# Designing a nanobody against a MEKHLA domain-containing protein

Target, a MEKHLA domain-containing protein: MESRGVTKEPWLAPDVVAWCRLVLNSYRRWVGGELIERHGSPEAQACALFAVPCVVVTHGAGADPMLTYGNRTALTLFETTWDELRRMPSRLTAEPVNQAERAQMLARAAAHGYIADYRGIRISATGRRFLVEDATVWNVVTPDGAHVGQAATFSTWRFLAREAIVYGDGPETTG

Starting nanobody, numbered sequentially along the chain: QVQLQESGGGLVQPGGSLRLSCAASGTSIKLSAMGWYRQAPGKERELVASIGIFGRTKYAESVEGRFTISRDNVKNTLYLQMNSLKPEDTAMYYCRDFYYGSWGQGTQVTVSS

Here is the predicted structure of the unmutated complex.
Amino acid sequence: MESRGVTKEPWLAPDVVAWCRLVLNSYRRWVGGELIERHGSPEAQACALFAVPCVVVTHGAGADPMLTYGNRTALTLFETTWDELRRMPSRLTAEPVNQAERAQMLARAAAHGYIADYRGIRISATGRRFLVEDATVWNVVTPDGAHVGQAATFSTWRFLAREAIVYGDGPETTG
Amino acid sequence: QVQLQESGGGLVQPGGSLRLSCAASGTSIKLSAMGWYRQAPGKERELVASIGIFGRTKYAESVEGRFTISRDNVKNTLYLQMNSLKPEDTAMYYCRDFYYGSWGQGTQVTVSS
Repeated sequence: MESRGVTKEPWLAPDVVAWCRLVLNSYRRWVGGELIERHGSPEAQACALFAVPCVVVTHGAGADPMLTYGNRTALTLFETTWDELRRMPSRLTAEPVNQAERAQMLARAAAHGYIADYRGIRISATGRRFLVEDATVWNVVTPDGAHVGQAATFSTWRFLAREAIVYGDGPETTG
Repeated sequence: QVQLQESGGGLVQPGGSLRLSCAASGTSIKLSAMGWYRQAPGKERELVASIGIFGRTKYAESVEGRFTISRDNVKNTLYLQMNSLKPEDTAMYYCRDFYYGSWGQGTQVTVSS
């Protein structure tokens, strides 16, 4: 019997399972369809969400929210652990030069409930840059419609070479 | 604007040691992954060591076991301890802030027999 203070699978803690349910229900509400096949208990669905071979990452509400969830694929791509990710401001996944563009994307998602086909540059905890190519971002809401965060999912990304950044030869400006 | 200033280079005999410093201003380095690069004459700049925001380090195969990257968040300074230096380590060494994309101007390390 594991103690409540030490969890071997922290992504199955009751509050995380409840969060996953909001994330999945919000996806159905805003985007349509299902992000995963939703079989079994809420715990079984949280298990499936953690294991799905696409990135799923979320942050909370507020002006400078912390990351609140990352599945296995997200932890691997961002080169971080569960506990580290939840101590990380969401904005640190985007370089300062990309922060204004990210903010505009998040505002569009907030206004419309979601956006799809988003492309943007993100950075891992070890400084690896990558292009996200087909992200979907949606509002996470309670059953009453209260905004409690945003979620993103994407299946494809392309690593950008660190040595490819030369003064005057930067990547195309997104926009 | 982030500015990076390297120091600590010099001339050293094979087998010797040097400690490079990279003083940062305009931001706190604890929020950035950072790295040390080197560029030998006629060669491309290569990453030799990096440290993530949570302290995880990585090294190029050619320097693993001999070089140690570290940082002091109070002094806002990145370090590269270089031991057992070899002539092939001769290069201009640069620090880089991966989050801001900033480079220092470099410090020369020369290992001569």

All structures and binding changes described here come from computer prediction, and none was measured at the bench.

## The aromatic residues of CDR2 and CDR3

The first design combines F54M and Y99R, and the calculation strongly disfavors it against the starting nanobody, our baseline. In that baseline, Phe54 of CDR2 rests on the target's Glu84 and Ala125. Tyr99 of CDR3 lies against target Leu92, Glu95, Pro96 and Ile123, and hydrogen-bonds to Gln99 and the Ala94 backbone. With both rings gone, the nanobody cannot be placed reliably, and neither mutation can be blamed individually.

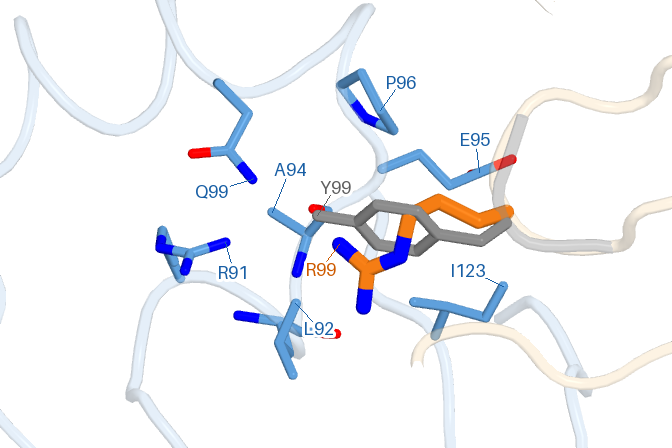
Y99R laid onto the baseline pose near target Leu92, Pro96 and Ile123, with the old side chain gray, the new one orange and target residues blue. Each close-up shows one of several predicted models, with close polar atoms joined by dashes; the text follows the consensus of the predictions, so the two can differ.

Pairing F54M with F98S is also predicted to weaken binding sharply. Phe98 of CDR3 normally covers target Gly127 and Arg162, a surface that a small serine could hardly fill. No dependable pose emerges, but F54M is common to both designs and could account for both results.

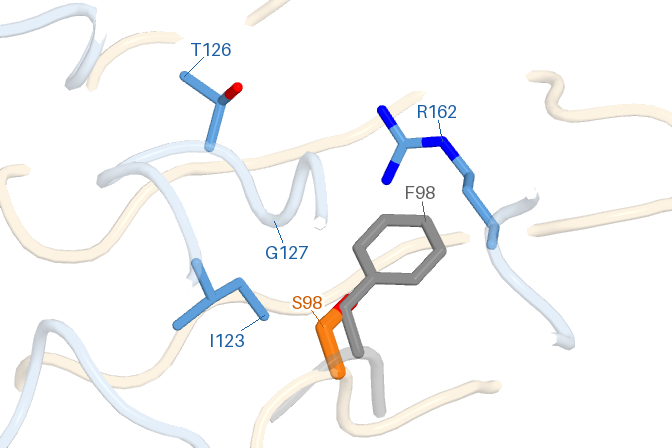
F98S beside target Gly127 and Arg162.

## CDR1, CDR2 and the target's Glu84–Pro96 stretch

L31F with R56K is strongly favored and becomes the baseline. In CDR1, Leu31 has no persistent contact, whereas Phe31 reaches the target's Leu92. In CDR2, Arg56 gives up a salt bridge to Glu84, and its replacement lysine only brushes Glu79 and Thr126. The added hydrophobic contact is a plausible source of the gain, although the mutations are not tested separately.

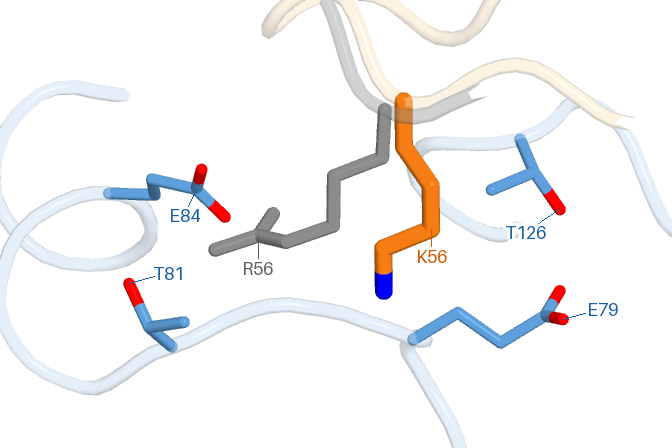
R56K near target Glu79, Glu84 and Thr126.

Next come I53L and Y100R, which together bring a large predicted loss of binding. Leu53 in CDR2 preserves both the packing and the backbone-to-backbone hydrogen bond that Ile53 makes with target Ala125. Arg100 in CDR3 hardly reaches Pro96, where Tyr100 had rested, and neighboring Tyr99 loses its packing against Ala94. Aromatic rings stack well on proline, so position 100 is the likelier cause.

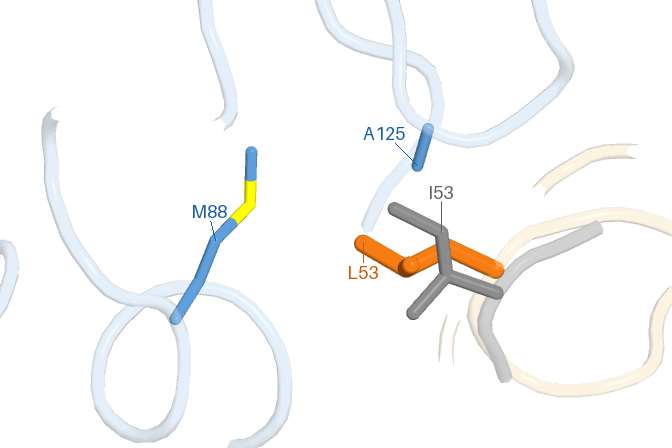
I53L next to target Met88 and Ala125.

F54Y alone is heavily disfavored. It adds only a hydroxyl to the ring that sits on target Glu84 and Ala125, yet the model no longer finds a convincing complex. The site may lack room for that group, or a partner to offset the cost of stripping away its water.

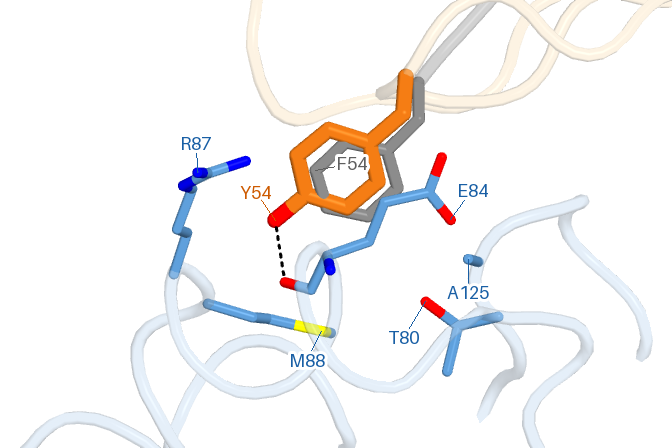
F54Y among target Thr80, Glu84, Arg87, Met88 and Ala125.

The calculation also strongly disfavors A33T with F54W. The baseline's Ala33, in CDR1, touches target Thr126, while Phe54 lies beside the Glu84 helix. Both replacements are bulkier, so crowding is possible, but the pose is too uncertain to show it.

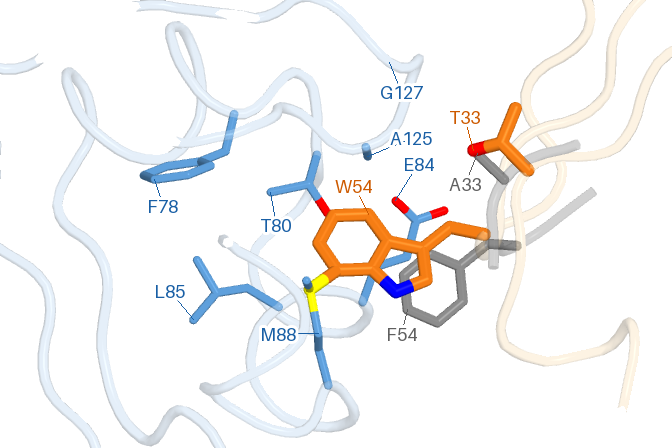
F54W and A33T, with target Glu84, Met88, Ala125 and Gly127.

Combining F54P and R96L is predicted to weaken binding greatly, and again leaves no trustworthy pose. The binder's Arg96, in CDR3, only grazes target Arg162 and Glu163 in this baseline, so it seems to have little to lose. Proline at 54 removes the aromatic ring and constrains the backbone beside the Ile53 hydrogen bond, making it the more natural suspect.

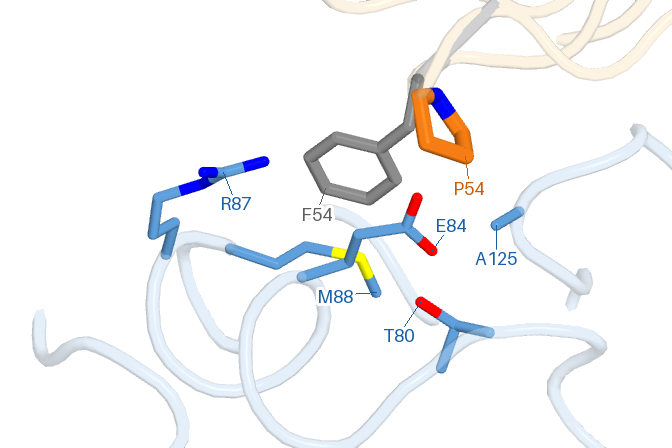
F54P laid onto the baseline pose near target Glu84, Arg87 and Ala125.

F54Y with Y99W is strongly disfavored, with no settled placement on the target. Tryptophan might disturb the fit of Tyr99 between target Leu92, Pro96 and Ile123. However, F54Y already has this effect alone, so we learn little about tryptophan at 99.

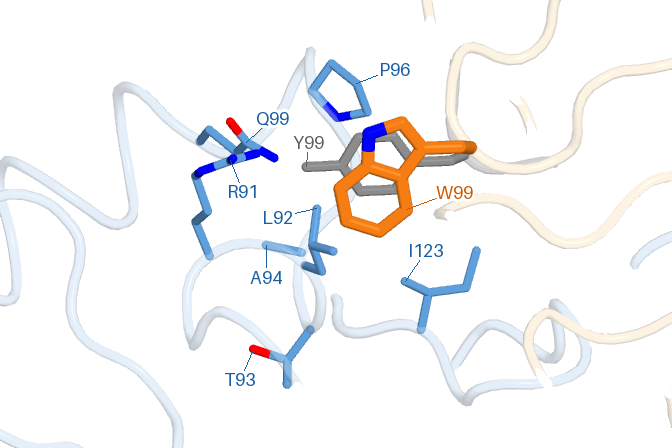
Y99W near target Leu92, Ala94, Pro96 and Ile123.

## CDR3 and the region around target Arg162

G101R is predicted to strengthen binding and is carried into the baseline. Gly101 makes no lasting contact, but arginine extends from CDR3 to form a salt bridge with target Glu95 and a hydrogen bond to the Arg162 backbone. These apparently outweigh its approach to the positively charged Arg129.

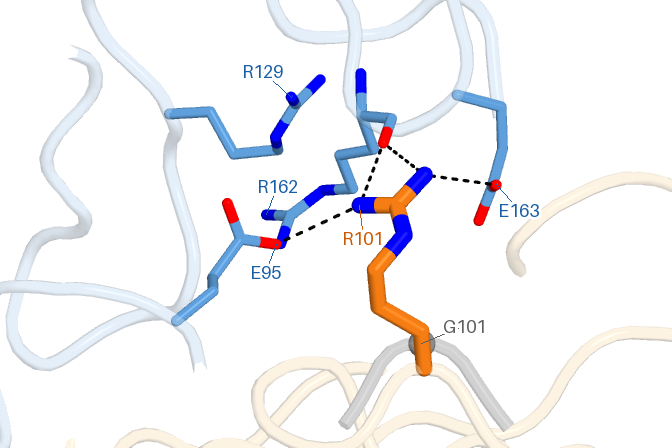
G101R with target Glu95, Arg129 and Arg162.

R96Y leaves predicted binding essentially unchanged and is not kept. In the current baseline, Arg96 forms a salt bridge with target Glu163. Tyrosine instead lies against that glutamate and hydrogen-bonds to the Ala164 backbone, with some shift in the pose. The exchange looks like an even trade.

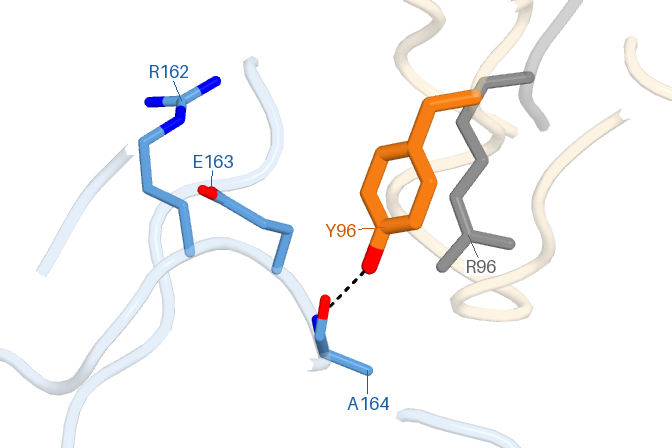
R96Y beside target Arg162, Glu163 and Ala164.

On its own, Y99K is strongly disfavored, and the complex can no longer be modelled with confidence. Tyr99 offers a broad, flat face to target Leu92, Pro96 and Ile123. A flexible, charged lysine is probably a poor match for this largely nonpolar patch, even with Glu95 nearby.

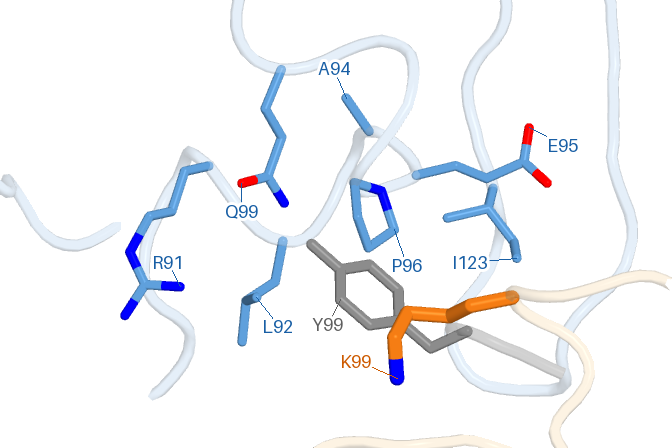
Y99K near target Leu92, Glu95, Pro96 and Ile123.

K58E together with R96Y is favored by the calculation, and both join the baseline. Lys58 of CDR2 has no consistent partner at this stage, whereas Glu58 forms salt bridges with target Arg128 and Arg162, despite lying near acidic Glu79. Tyr96 again trades the Glu163 salt bridge for packing and a hydrogen bond to the Ala164 backbone. Elsewhere, Phe54 gains contact with Arg87, and Arg101 loses its hydrogen bond to Arg162. Since R96Y alone was neutral, the gain probably comes from the charge reversal at 58, by itself or in concert with Tyr96.

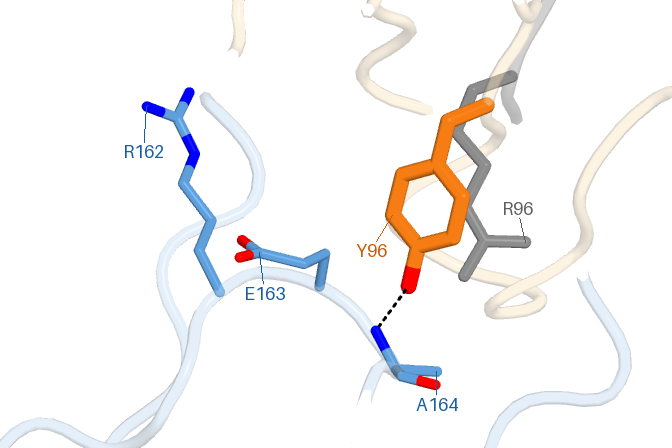
R96Y, made alongside K58E, with target Arg162, Glu163 and Ala164.

Y99F makes no appreciable difference to predicted binding, so Tyr99 stays. Phenylalanine retains contact with target Pro96 and Ile123 but loses the remaining packing and the hydrogen bonds to Ala94 and Gln99. Framework Arg45 picks up target Val166, while Phe54 leaves Arg87. Set beside Y99K, this suggests that the ring matters more than the hydroxyl.

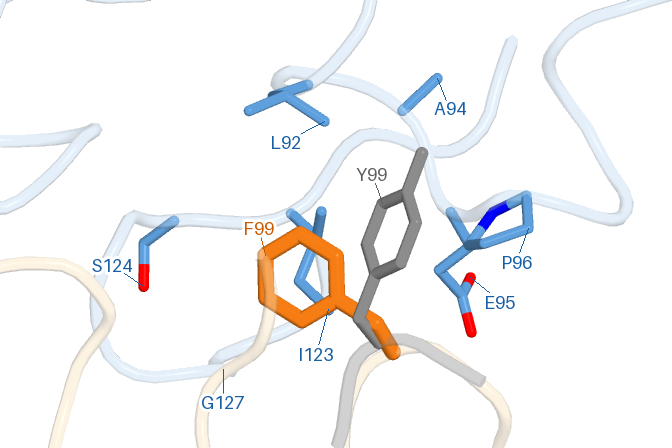
Y99F among target Leu92, Ala94, Pro96 and Ile123.

## Position 54 and the other loop contacts

With F54E, predicted binding weakens drastically. The baseline's Phe54 lies against target Glu84, Arg87 and Ala125, but Glu54 turns up in a different pose, paired with Arg21. Losing the ring and bringing a negative charge toward Glu84 probably makes the original site unattractive. A new salt bridge need not mean a better complex.

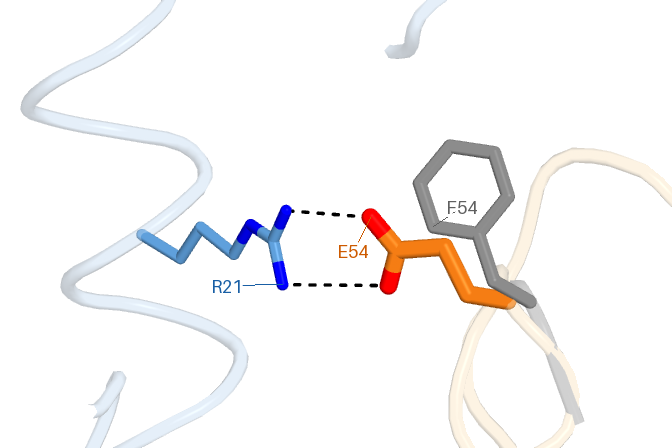
F54E near target Arg21, with the old binder laid onto the new pose.

The calculation strongly disfavors F54V combined with Y96N. Val54 touches target Thr80 and Glu84 but no longer Arg87 or Ala125. Asn96 loses the tyrosine's contacts with Glu163 and Ala164, and framework Tyr37 also lets go of Glu163. A new salt bridge from Lys56 to target Glu79 and the separation of Glu58 from that residue evidently do not compensate. Either smaller side chain could be responsible.

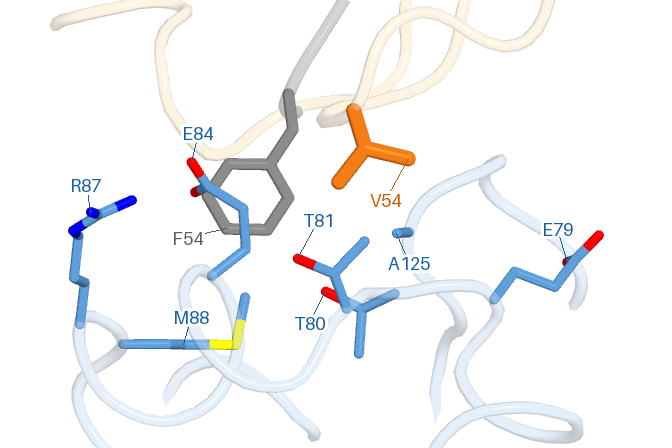
F54V near target Thr80, Glu84, Arg87 and Ala125.

A33T with Y100A is predicted to weaken binding substantially. Thr33 keeps the contact with target Thr126, adds packing on Gly127 and hydrogen-bonds to the backbone of Ala125 and Gly127. Ala100, however, loses Pro96. As with Y99F, Arg45 gains Val166 and Phe54 loses Arg87. The missing ring at 100 is a reasonable explanation, but threonine is not cleared, since both designs containing it are disfavored.

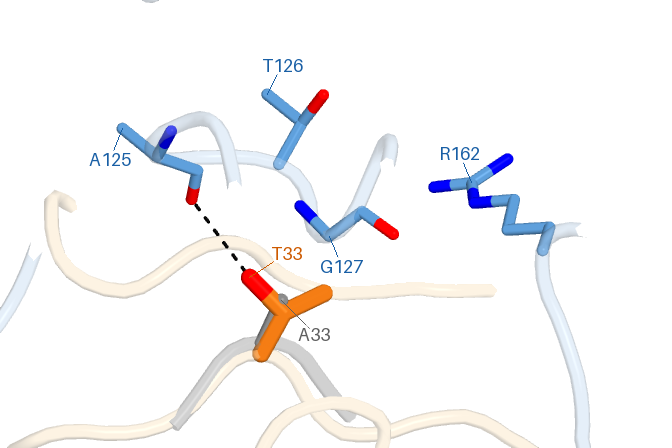
A33T beside target Ala125, Thr126 and Gly127.

Y96R with Y100R is disfavored, and the baseline stands. Arg96 recovers its salt bridge to target Glu163 in place of the tyrosine's contacts, while Arg100 again makes only glancing contact with Pro96. The binder also loses the Glu58 salt bridge to Arg162 and the packing of framework Trp103 on Glu163. The result fits a preference for a ring at 100, though the reversion at 96 may contribute.

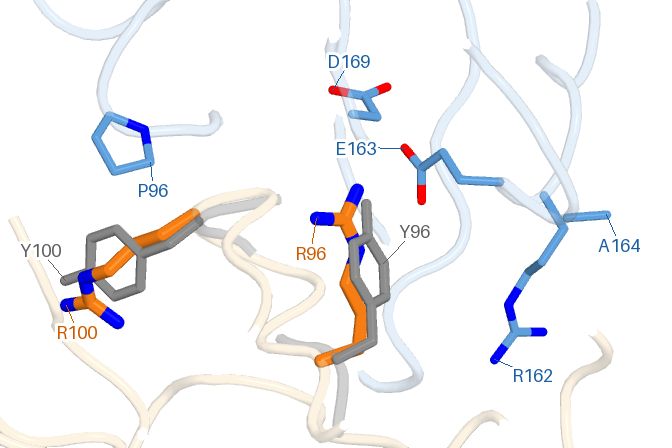
Y96R and Y100R, with target Pro96, Arg162, Glu163 and Ala164.

## What this target asks of a binder

The best design carries L31F, R56K, K58E, R96Y and G101R. It has a confidently modelled interface and is predicted to bind much more strongly than the starting nanobody.

Its sequence: QVQLQESGGGLVQPGGSLRLSCAASGTSIKFSAMGWYRQAPGKERELVASIGIFGKTEYAESVEGRFTISRDNVKNTLYLQMNSLKPEDTAMYYCYDFYYRSWGQGTQVTVSS

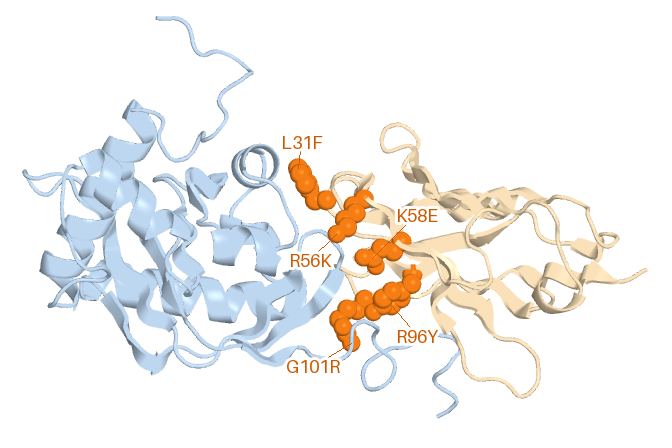
The final complex, with the target pale blue, the binder pale orange and side chains that differ from the start as orange spheres.

The predictions favor an interface built on aromatic side chains. The clearest cases are phenylalanine at binder position 54, against target Glu84, Arg87 and Ala125, and tyrosine or phenylalanine at 99, against Pro96 and Ile123. Less direct evidence, from paired mutations, supports Tyr100 on Pro96 and Phe31 on Pro89 and Leu92. Phe98 covers Gly127 and Arg162, Ile53 pairs its backbone with Ala125, and Ala33 sits on Thr126, but none of these is varied alone.

Around those contacts, the calculation favors charges with a partner in reach: arginine at 101 for target Glu95, and glutamate at 58 for Arg128 and Arg162. The latter is tested only with Tyr96, which joins framework Tyr37 and Trp103 around target Glu163.

The predictions argue against replacing Phe54, even with tyrosine, against a positive charge at 99 and, more tentatively, against removing the ring at 100.